The binder covers a stretch of acidic and hydrophobic strand residues, a neighbouring loop and part of the N-terminal segment of its target, a DUF4440 domain-containing protein from Flavobacteriales.

Target: MQKPTMQVWTDAWKKADPEVFKNVYAENGLIFPPNKPVVVGKENILDFMKGGLGKVDVFFEADSLELSENLAFEYGVFKDVEAESGKVMGEGKYSVTWILENSVWKILCHSWEMPVKL

Starting antibody Fv: VH: EVQLVQSGAEVKKPGSSVKVSCKASGGTVRKYGISWVRQAPGQGLEWMGGISFVHGEANYAQKFQGRVTITADESTSTAYMELSSLRSEDTAVYYCARVRQLEGLLDSWGQGTLVTVSS VL: NFMLTQPHSVSESPGKTVTISCTRSSGSIGTIYVYWYQQRPGSAPTTVIYRNDKLASGVPDRFSGSIDSSSNSASLTISGLKTEDEADYYCQSIDWRFKNIVFGGGTKLTVL

Structure prediction before any mutation:
Amino acid sequence: MQKPTMQVWTDAWKKADPEVFKNVYAENGLIFPPNKPVVVGKENILDFMKGGLGKVDVFFEADSLELSENLAFEYGVFKDVEAESGKVMGEGKYSVTWILENSVWKILCHSWEMPVKL
Amino acid sequence: EVQLVQSGAEVKKPGSSVKVSCKASGGTVRKYGISWVRQAPGQGLEWMGGISFVHGEANYAQKFQGRVTITADESTSTAYMELSSLRSEDTAVYYCARVRQLEGLLDSWGQGTLVTVSS
Amino acid sequence: NFMLTQPHSVSESPGKTVTISCTRSSGSIGTIYVYWYQQRPGSAPTTVIYRNDKLASGVPDRFSGSIDSSSNSASLTISGLKTEDEADYYCQSIDWRFKNIVFGGGTKLTVL
Repeated sequence: MQKPTMQVWTDAWKKADPEVFKNVYAENGLIFPPNKPVVVGKENILDFMKGGLGKVDVFFEADSLELSENLAFEYGVFKDVEAESGKVMGEGKYSVTWILENSVWKILCHSWEMPVKL
Repeated sequence: EVQLVQSGAEVKKPGSSVKVSCKASGGTVRKYGISWVRQAPGQGLEWMGGISFVHGEANYAQKFQGRVTITADESTSTAYMELSSLRSEDTAVYYCARVRQLEGLLDSWGQGTLVTVSS
Repeated sequence: NFMLTQPHSVSESPGKTVTISCTRSSGSIGTIYVYWYQQRPGSAPTTVIYRNDKLASGVPDRFSGSIDSSSNSASLTISGLKTEDEADYYCQSIDWRFKNIVFGGGTKLTVL
């Protein structure tokens, strides 16, 4: 039984190939960017994200991964890293719902937040 | 609080392999991983590699790439490190330690497993 | 990976203060977190300092950590030295370019 992994997102982002990156998401995938409207569909997700492709490395570490047949849910933390220096540029928390689409795990919903300063 | 219990000491011949286990208990292991660190007699700490329990994806220090295999069994909260093609310089105490990979702190350590490689 | 360099040994008398350095070979110390571990003979390491300057639970506040950008180094400082502080001390960080854990070479502290 194969588990989904955010490593596929990290690799696609670093490769910075738009076709590879958009295909990490399901056909009707959703992203929930902080303080912005929901973006619907993998083509629109690409348009939203393509200006930033590969500009930093983004690493994920799941706190939990729950699988049930053709769906999976995970949440955890992420870290943005400047590739040349290794400098941490940002960090936060995320959640992802995965769906099996033609026997391949794809991101159906992806939301993230940065910590609020107090 | 988490406790890491490692398998017992081993005596091995050159050219053979050793597999050391590390079982986590008494705390949450779900969001953590295990790093493997060795220490030859009278020497410093040397990171070998690590693995996460959630995804089971391992990464390795370049020095050990090709000789070490790190695996994890989430259902038993147990990680394993297998080192092959043993040489006398592989004689060391092998530690496992719990880590949040995006933090990097080794916050709980096993008791260590002495592996002696001799003819 | 970058290297972390520590003195091989340091010694000092009880009640005095000692500082153990940890110098980064390439790249800036200010772009990483540094962790410090204490290891007594025959025992596994235990955490002393995490994220540069934060004390681990149960560690006396006479232990402190710091970063000096000008020397590109981290330091572990132990004031009011006690004989029980005699141990090996290791600094550690992560090279985020490769997600590799990097240890310093270790420092043997002798309390005479």

Every structure here is computed rather than measured, as is every rise, fall or lack of change in binding. H: and L: mark the binder's heavy and light chains, each numbered sequentially; unprefixed residues belong to the target.

## Trial 1

What happens with H:H55T, H:E57D and L:W96Y? H:H55 rests against T5, H:E57 grazes T5 and Q7, and L:W96 covers K79, V81 and G86.

Computed binding goes up, and all three edits are kept. H:T55 brushes K3 and A62, H:D57 hydrogen-bonds to T5, and L:Y96 trades G86 for V88. The new bond may help, but no edit can take sole credit.

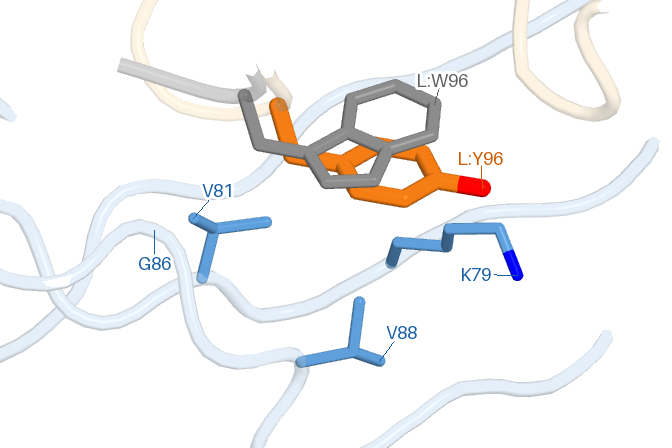
L:W96Y, old side chain gray and new orange, with target residues K79, V81, G86 and V88 in blue. Each close-up shows one of several predicted models, with close polar atoms joined by dashes; the text goes by what most predictions agree on, which may be fewer bonds.

## Trial 2

How do H:K31R and H:V54I fare? H:K31 lies against D63, while H:V54 contacts A62 through L65 and hydrogen-bonds to K3 through its backbone.

The pair underperforms the best design so far in silico and is dropped. Both residues keep their partners, so the contacts do not explain the loss.

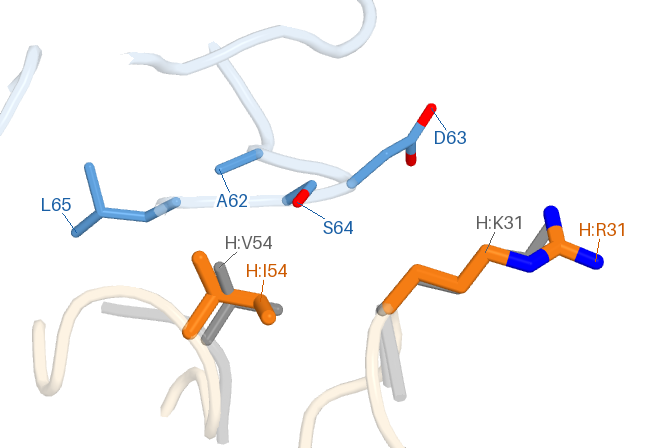
H:V54I and H:K31R beside A62, D63, S64 and L65.

## Trial 3

What does L:I32N do, where the isoleucine has no steady target contact?

The modelled interface improves, and the edit stays. L:N32 hydrogen-bonds to the backbone of G86, suggesting that an amide suits this loop better than a hydrocarbon side chain, which cannot make that bond.

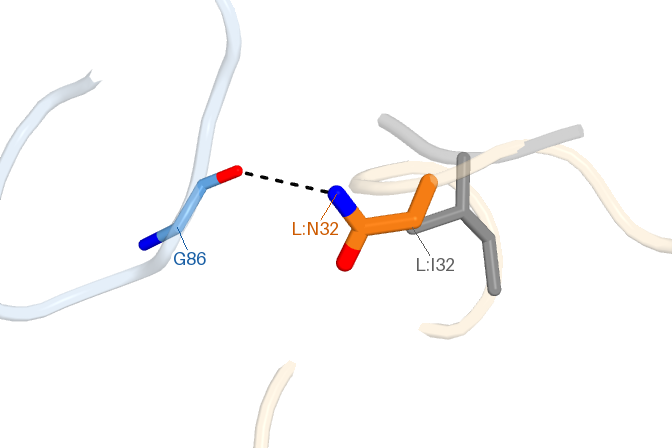
L:I32N beside G86.

## Trial 4

What follows from H:R100E and L:K99Y? H:R100 forms salt bridges with E61 and D63, and L:K99 leans on F59.

Computed binding goes down sharply, and neither edit is kept. No reliable pose emerges, but a glutamate facing two acidic residues would probably turn attraction into repulsion. The tyrosine may contribute too.

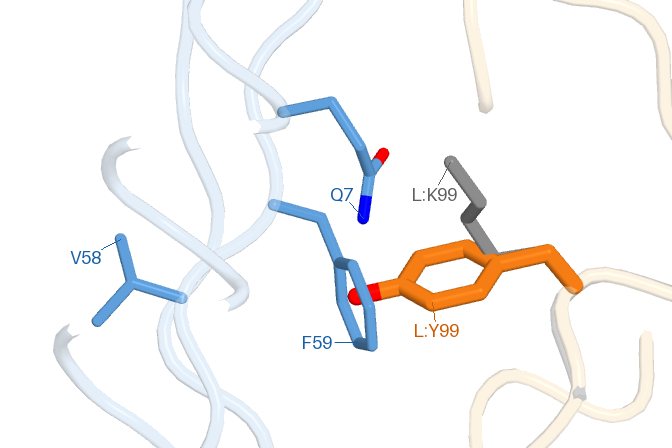
L:K99Y overlaid on the earlier pose, near Q7, V58 and F59.

## Trial 5

What about H:R100Y with L:N32D? The arginine pairs with E61 and D63, and the asparagine bonds to the G86 backbone.

This variant comes out far behind in the prediction and is discarded without a dependable pose. Tyrosine lacks the positive charge, and aspartate cannot donate a hydrogen bond as an amide does; either could matter.

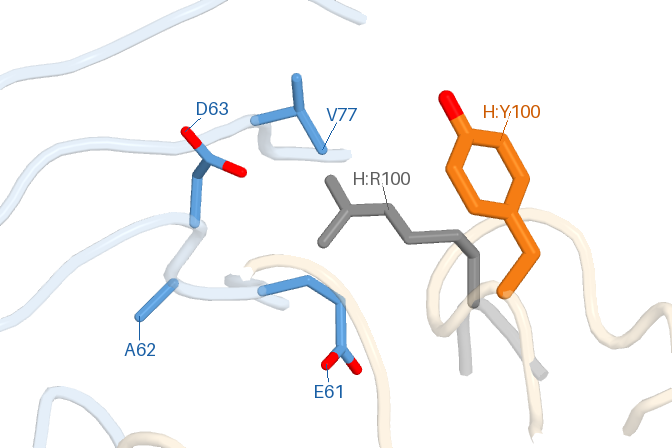
H:R100Y with E61, A62, D63 and V77.

## Trial 6

How do H:V54I, H:D57G and L:Y96K combine? H:V54 sits against A62 through L65, H:D57 bonds to T5, and L:Y96 covers K79, V81 and V88.

The modelled interface deteriorates, so none is retained. H:I54 keeps the valine's contacts, H:G57 loses T5, and L:K96 shifts to G86 and the backbones of A83 and E84. L:N32 also loses its G86 bond. The new hydrogen bonds apparently fail to offset these losses.

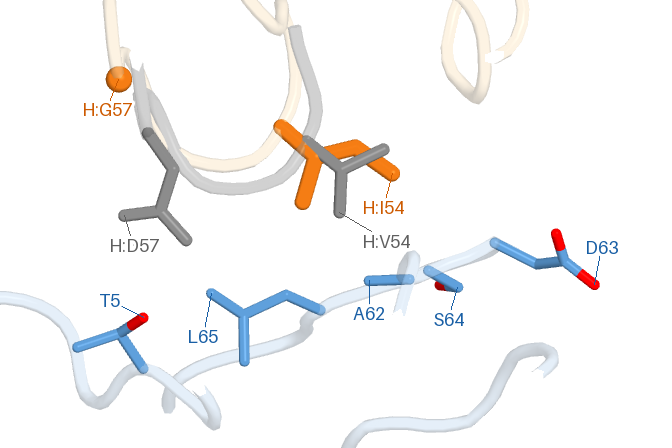
H:V54I and H:D57G near T5 and A62 through L65.

## Trial 7

What is the effect of H:R30N, which replaces an arginine salt-bridged to E66?

Computed binding stays about level, and the arginine remains. H:N30 only grazes D63, so the salt bridge seems to add little.

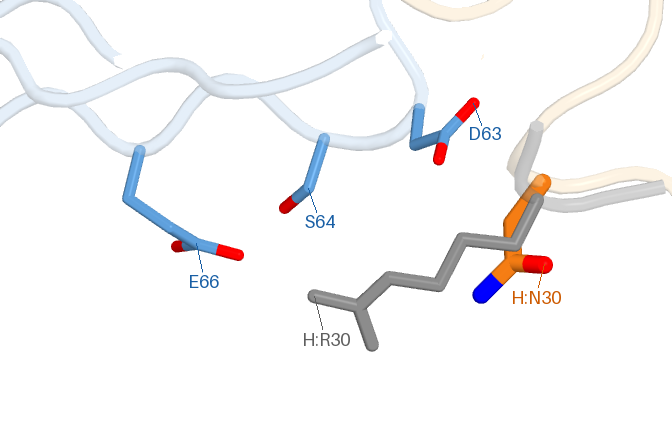
H:R30N with D63, S64 and E66.

## Trial 8

Where do H:T55N and L:Y96F lead? H:T55 brushes K3 and A62, while L:Y96 lies across K79, V81 and V88.

The pair outperforms the best design so far in silico and is carried forward. H:N55 adds faint contacts with P4, T5 and L65, L:F96 adds G86, and H:L102 gains a backbone hydrogen bond to K79. A ring without a hydroxyl may fit the valine patch better, though neither edit is tested alone.

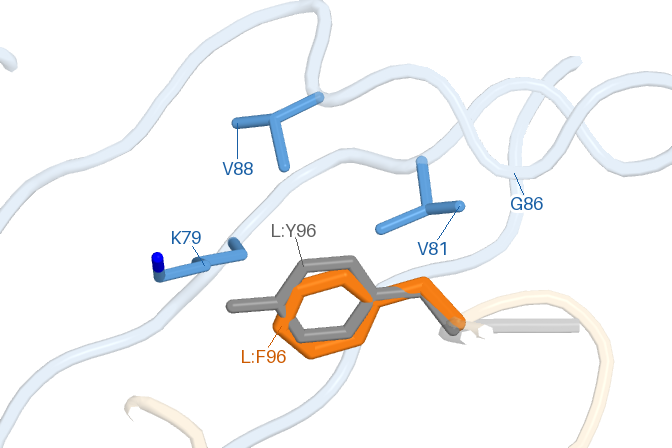
L:Y96F among K79, V81, G86 and V88.

## Trial 9

What comes of H:R30S and L:R97G? H:R30 now hydrogen-bonds to S64 and Y75, and L:R97 rests on E84 and S85.

Together they are predicted to diminish binding, and both are dropped. H:S30 merely skims D63, L:G97 has no steady contact, and L:F96 loses G86. Since H:R30N is tolerated, the lost loop contacts may matter more, although H:R30 has different partners here.

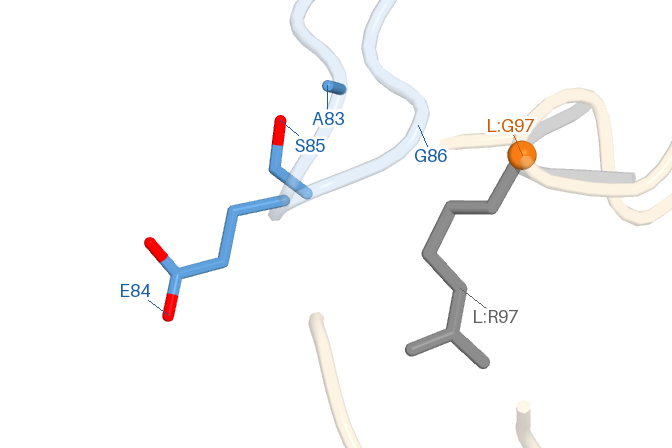
L:R97G beside A83, E84, S85 and G86.

## Trial 10

How does the design respond to H:L102G, L:F96R and L:R97L? H:L102 nestles against F59, F60, E61 and K79, with backbone bonds to the last two. L:F96 covers K79, V81, G86 and V88, and L:R97 meets E84 and S85.

Computed binding goes down steeply, and the edits are rejected. The binder cannot be placed reliably. Plausibly, glycine removes central packing while L:R96 brings positive charge near K79.

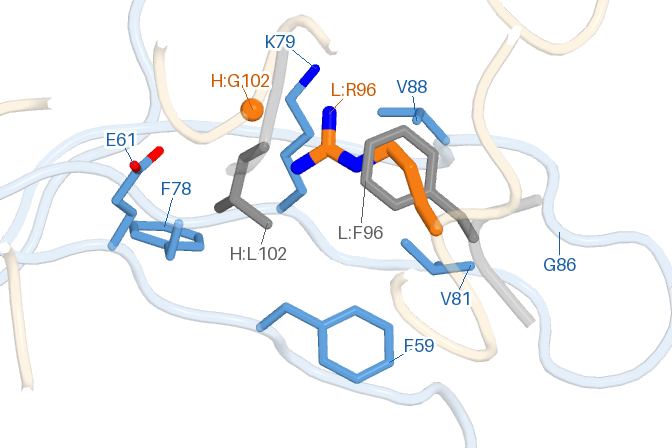
L:F96R and H:L102G overlaid on the earlier pose, near F59, E61, K79, V81 and V88.

## Trial 11

What do H:N55M, L:F96I and L:K99D bring? H:N55 lightly touches the N-terminal segment, A62 and L65, L:F96 covers the valine patch, and L:K99 contacts F59.

The trio underperforms badly in silico and is set aside. Its pose is uncertain, but losing both the flat ring and lysine's long chain could reduce packing.

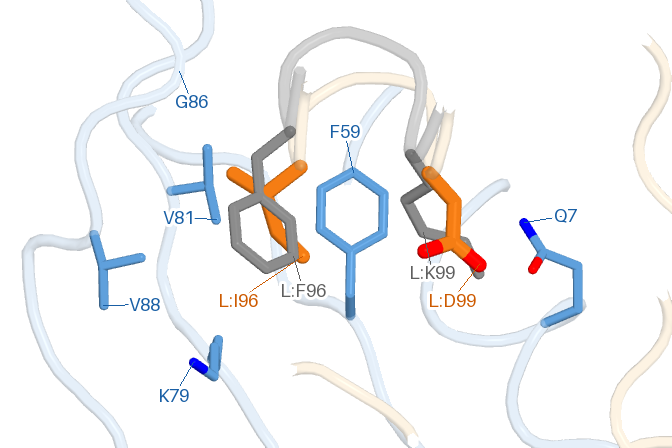
L:F96I and L:K99D overlaid on the earlier pose, near Q7, F59, K79, V81 and V88.

## Trial 12

What results from H:D57T, H:R100S and L:F96G? The outgoing residues engage T5, the E61 and D63 pair, and the valine patch, respectively.

These edits are predicted to diminish binding greatly and are not kept. No trustworthy pose is available, though serine and glycine presumably cannot replace the salt bridges and ring packing.

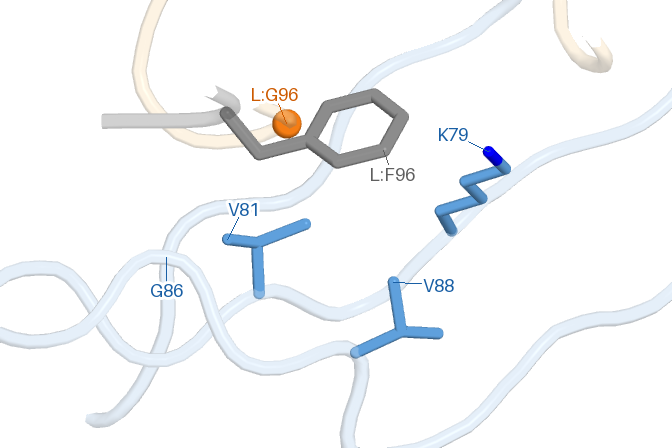
L:F96G with K79, V81, G86 and V88.

## Trial 13

What does H:V54M do alone, where valine fits against A62 through L65?

It comes out far behind in the prediction, so valine stays. With no reliable pose the cause is uncertain, but space may be too tight for a longer side chain. That would also fit both H:V54I variants falling behind.

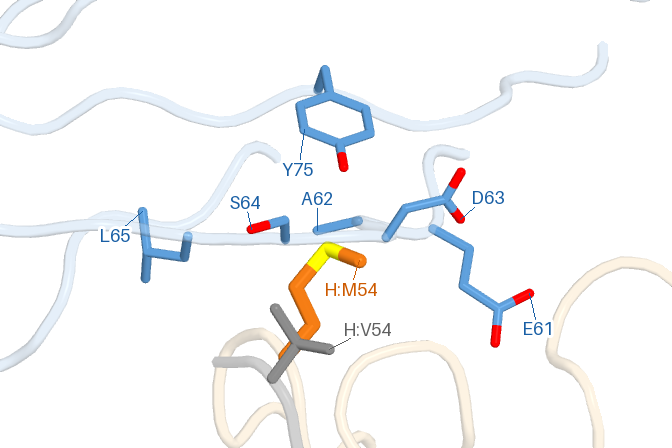
H:V54M overlaid on the earlier pose, near E61 through L65 and Y75.

## Trial 14

How do H:N55E, H:Q101H and H:L102R turn out? H:N55 skims the N-terminal segment, H:Q101 bonds to E61 through its backbone, and H:L102 contacts F59, F60, E61 and K79.

Computed binding goes down by a wide margin, and the edits are discarded. The pose is unresolved; one possible cause is a charged arginine in leucine's place beside K79.

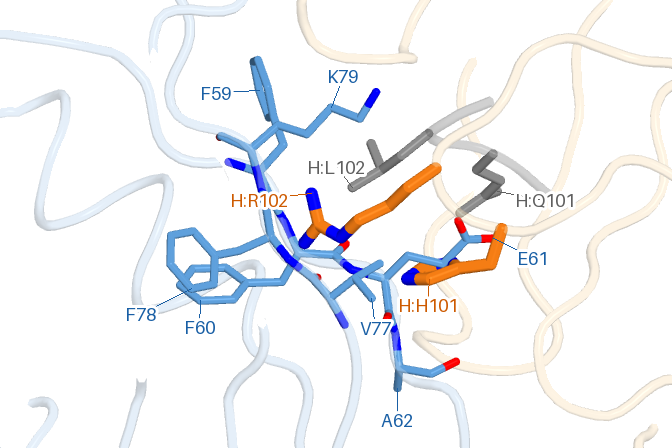
H:L102R and H:Q101H overlaid on the earlier pose, near F59 through A62 and V77 through K79.

## What this target wants

The best design overall comes from trial 8. It carries H:H55N, H:E57D, L:I32N and L:W96F, has a confidently modelled interface, and comes out far ahead of the start in the prediction.

Final design: VH: EVQLVQSGAEVKKPGSSVKVSCKASGGTVRKYGISWVRQAPGQGLEWMGGISFVNGDANYAQKFQGRVTITADESTSTAYMELSSLRSEDTAVYYCARVRQLEGLLDSWGQGTLVTVSS VL: NFMLTQPHSVSESPGKTVTISCTRSSGSIGTNYVYWYQQRPGSAPTTVIYRNDKLASGVPDRFSGSIDSSSNSASLTISGLKTEDEADYYCQSIDFRFKNIVFGGGTKLTVL

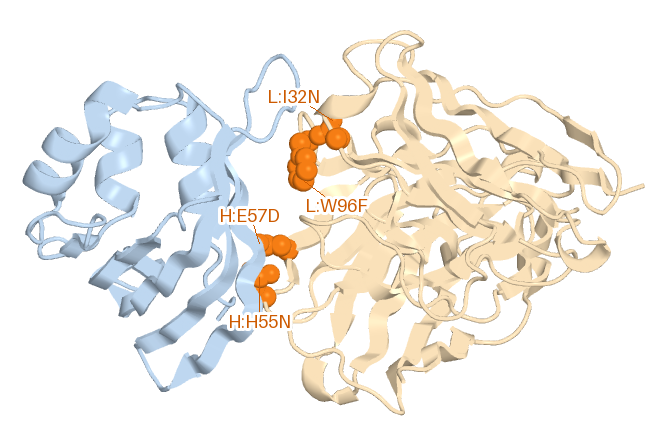
The whole complex, target pale blue and binder pale orange, with side chains that differ from the start as orange spheres.

Along the strands, the predictions favor a positive H:R100 facing E61 and D63, a hydrophobic H:L102 against F59 and F60, and a compact H:V54. At the loop, they favor an amide at L:N32 for the G86 backbone and an aromatic L:F96 over V81 and V88. H:D57 bonds to T5, while the long side chains of L:R97 and L:K99 add packing. H:R30 appears more tolerant of change.

The predictions argue against enlarging H:V54, removing the charge of H:R100, or putting glycine or a positive residue in place of H:L102 or L:F96. Only the lessons at H:R30, H:V54 and L:N32 rest on single edits; the others are inferred from combined edits and modelled contacts.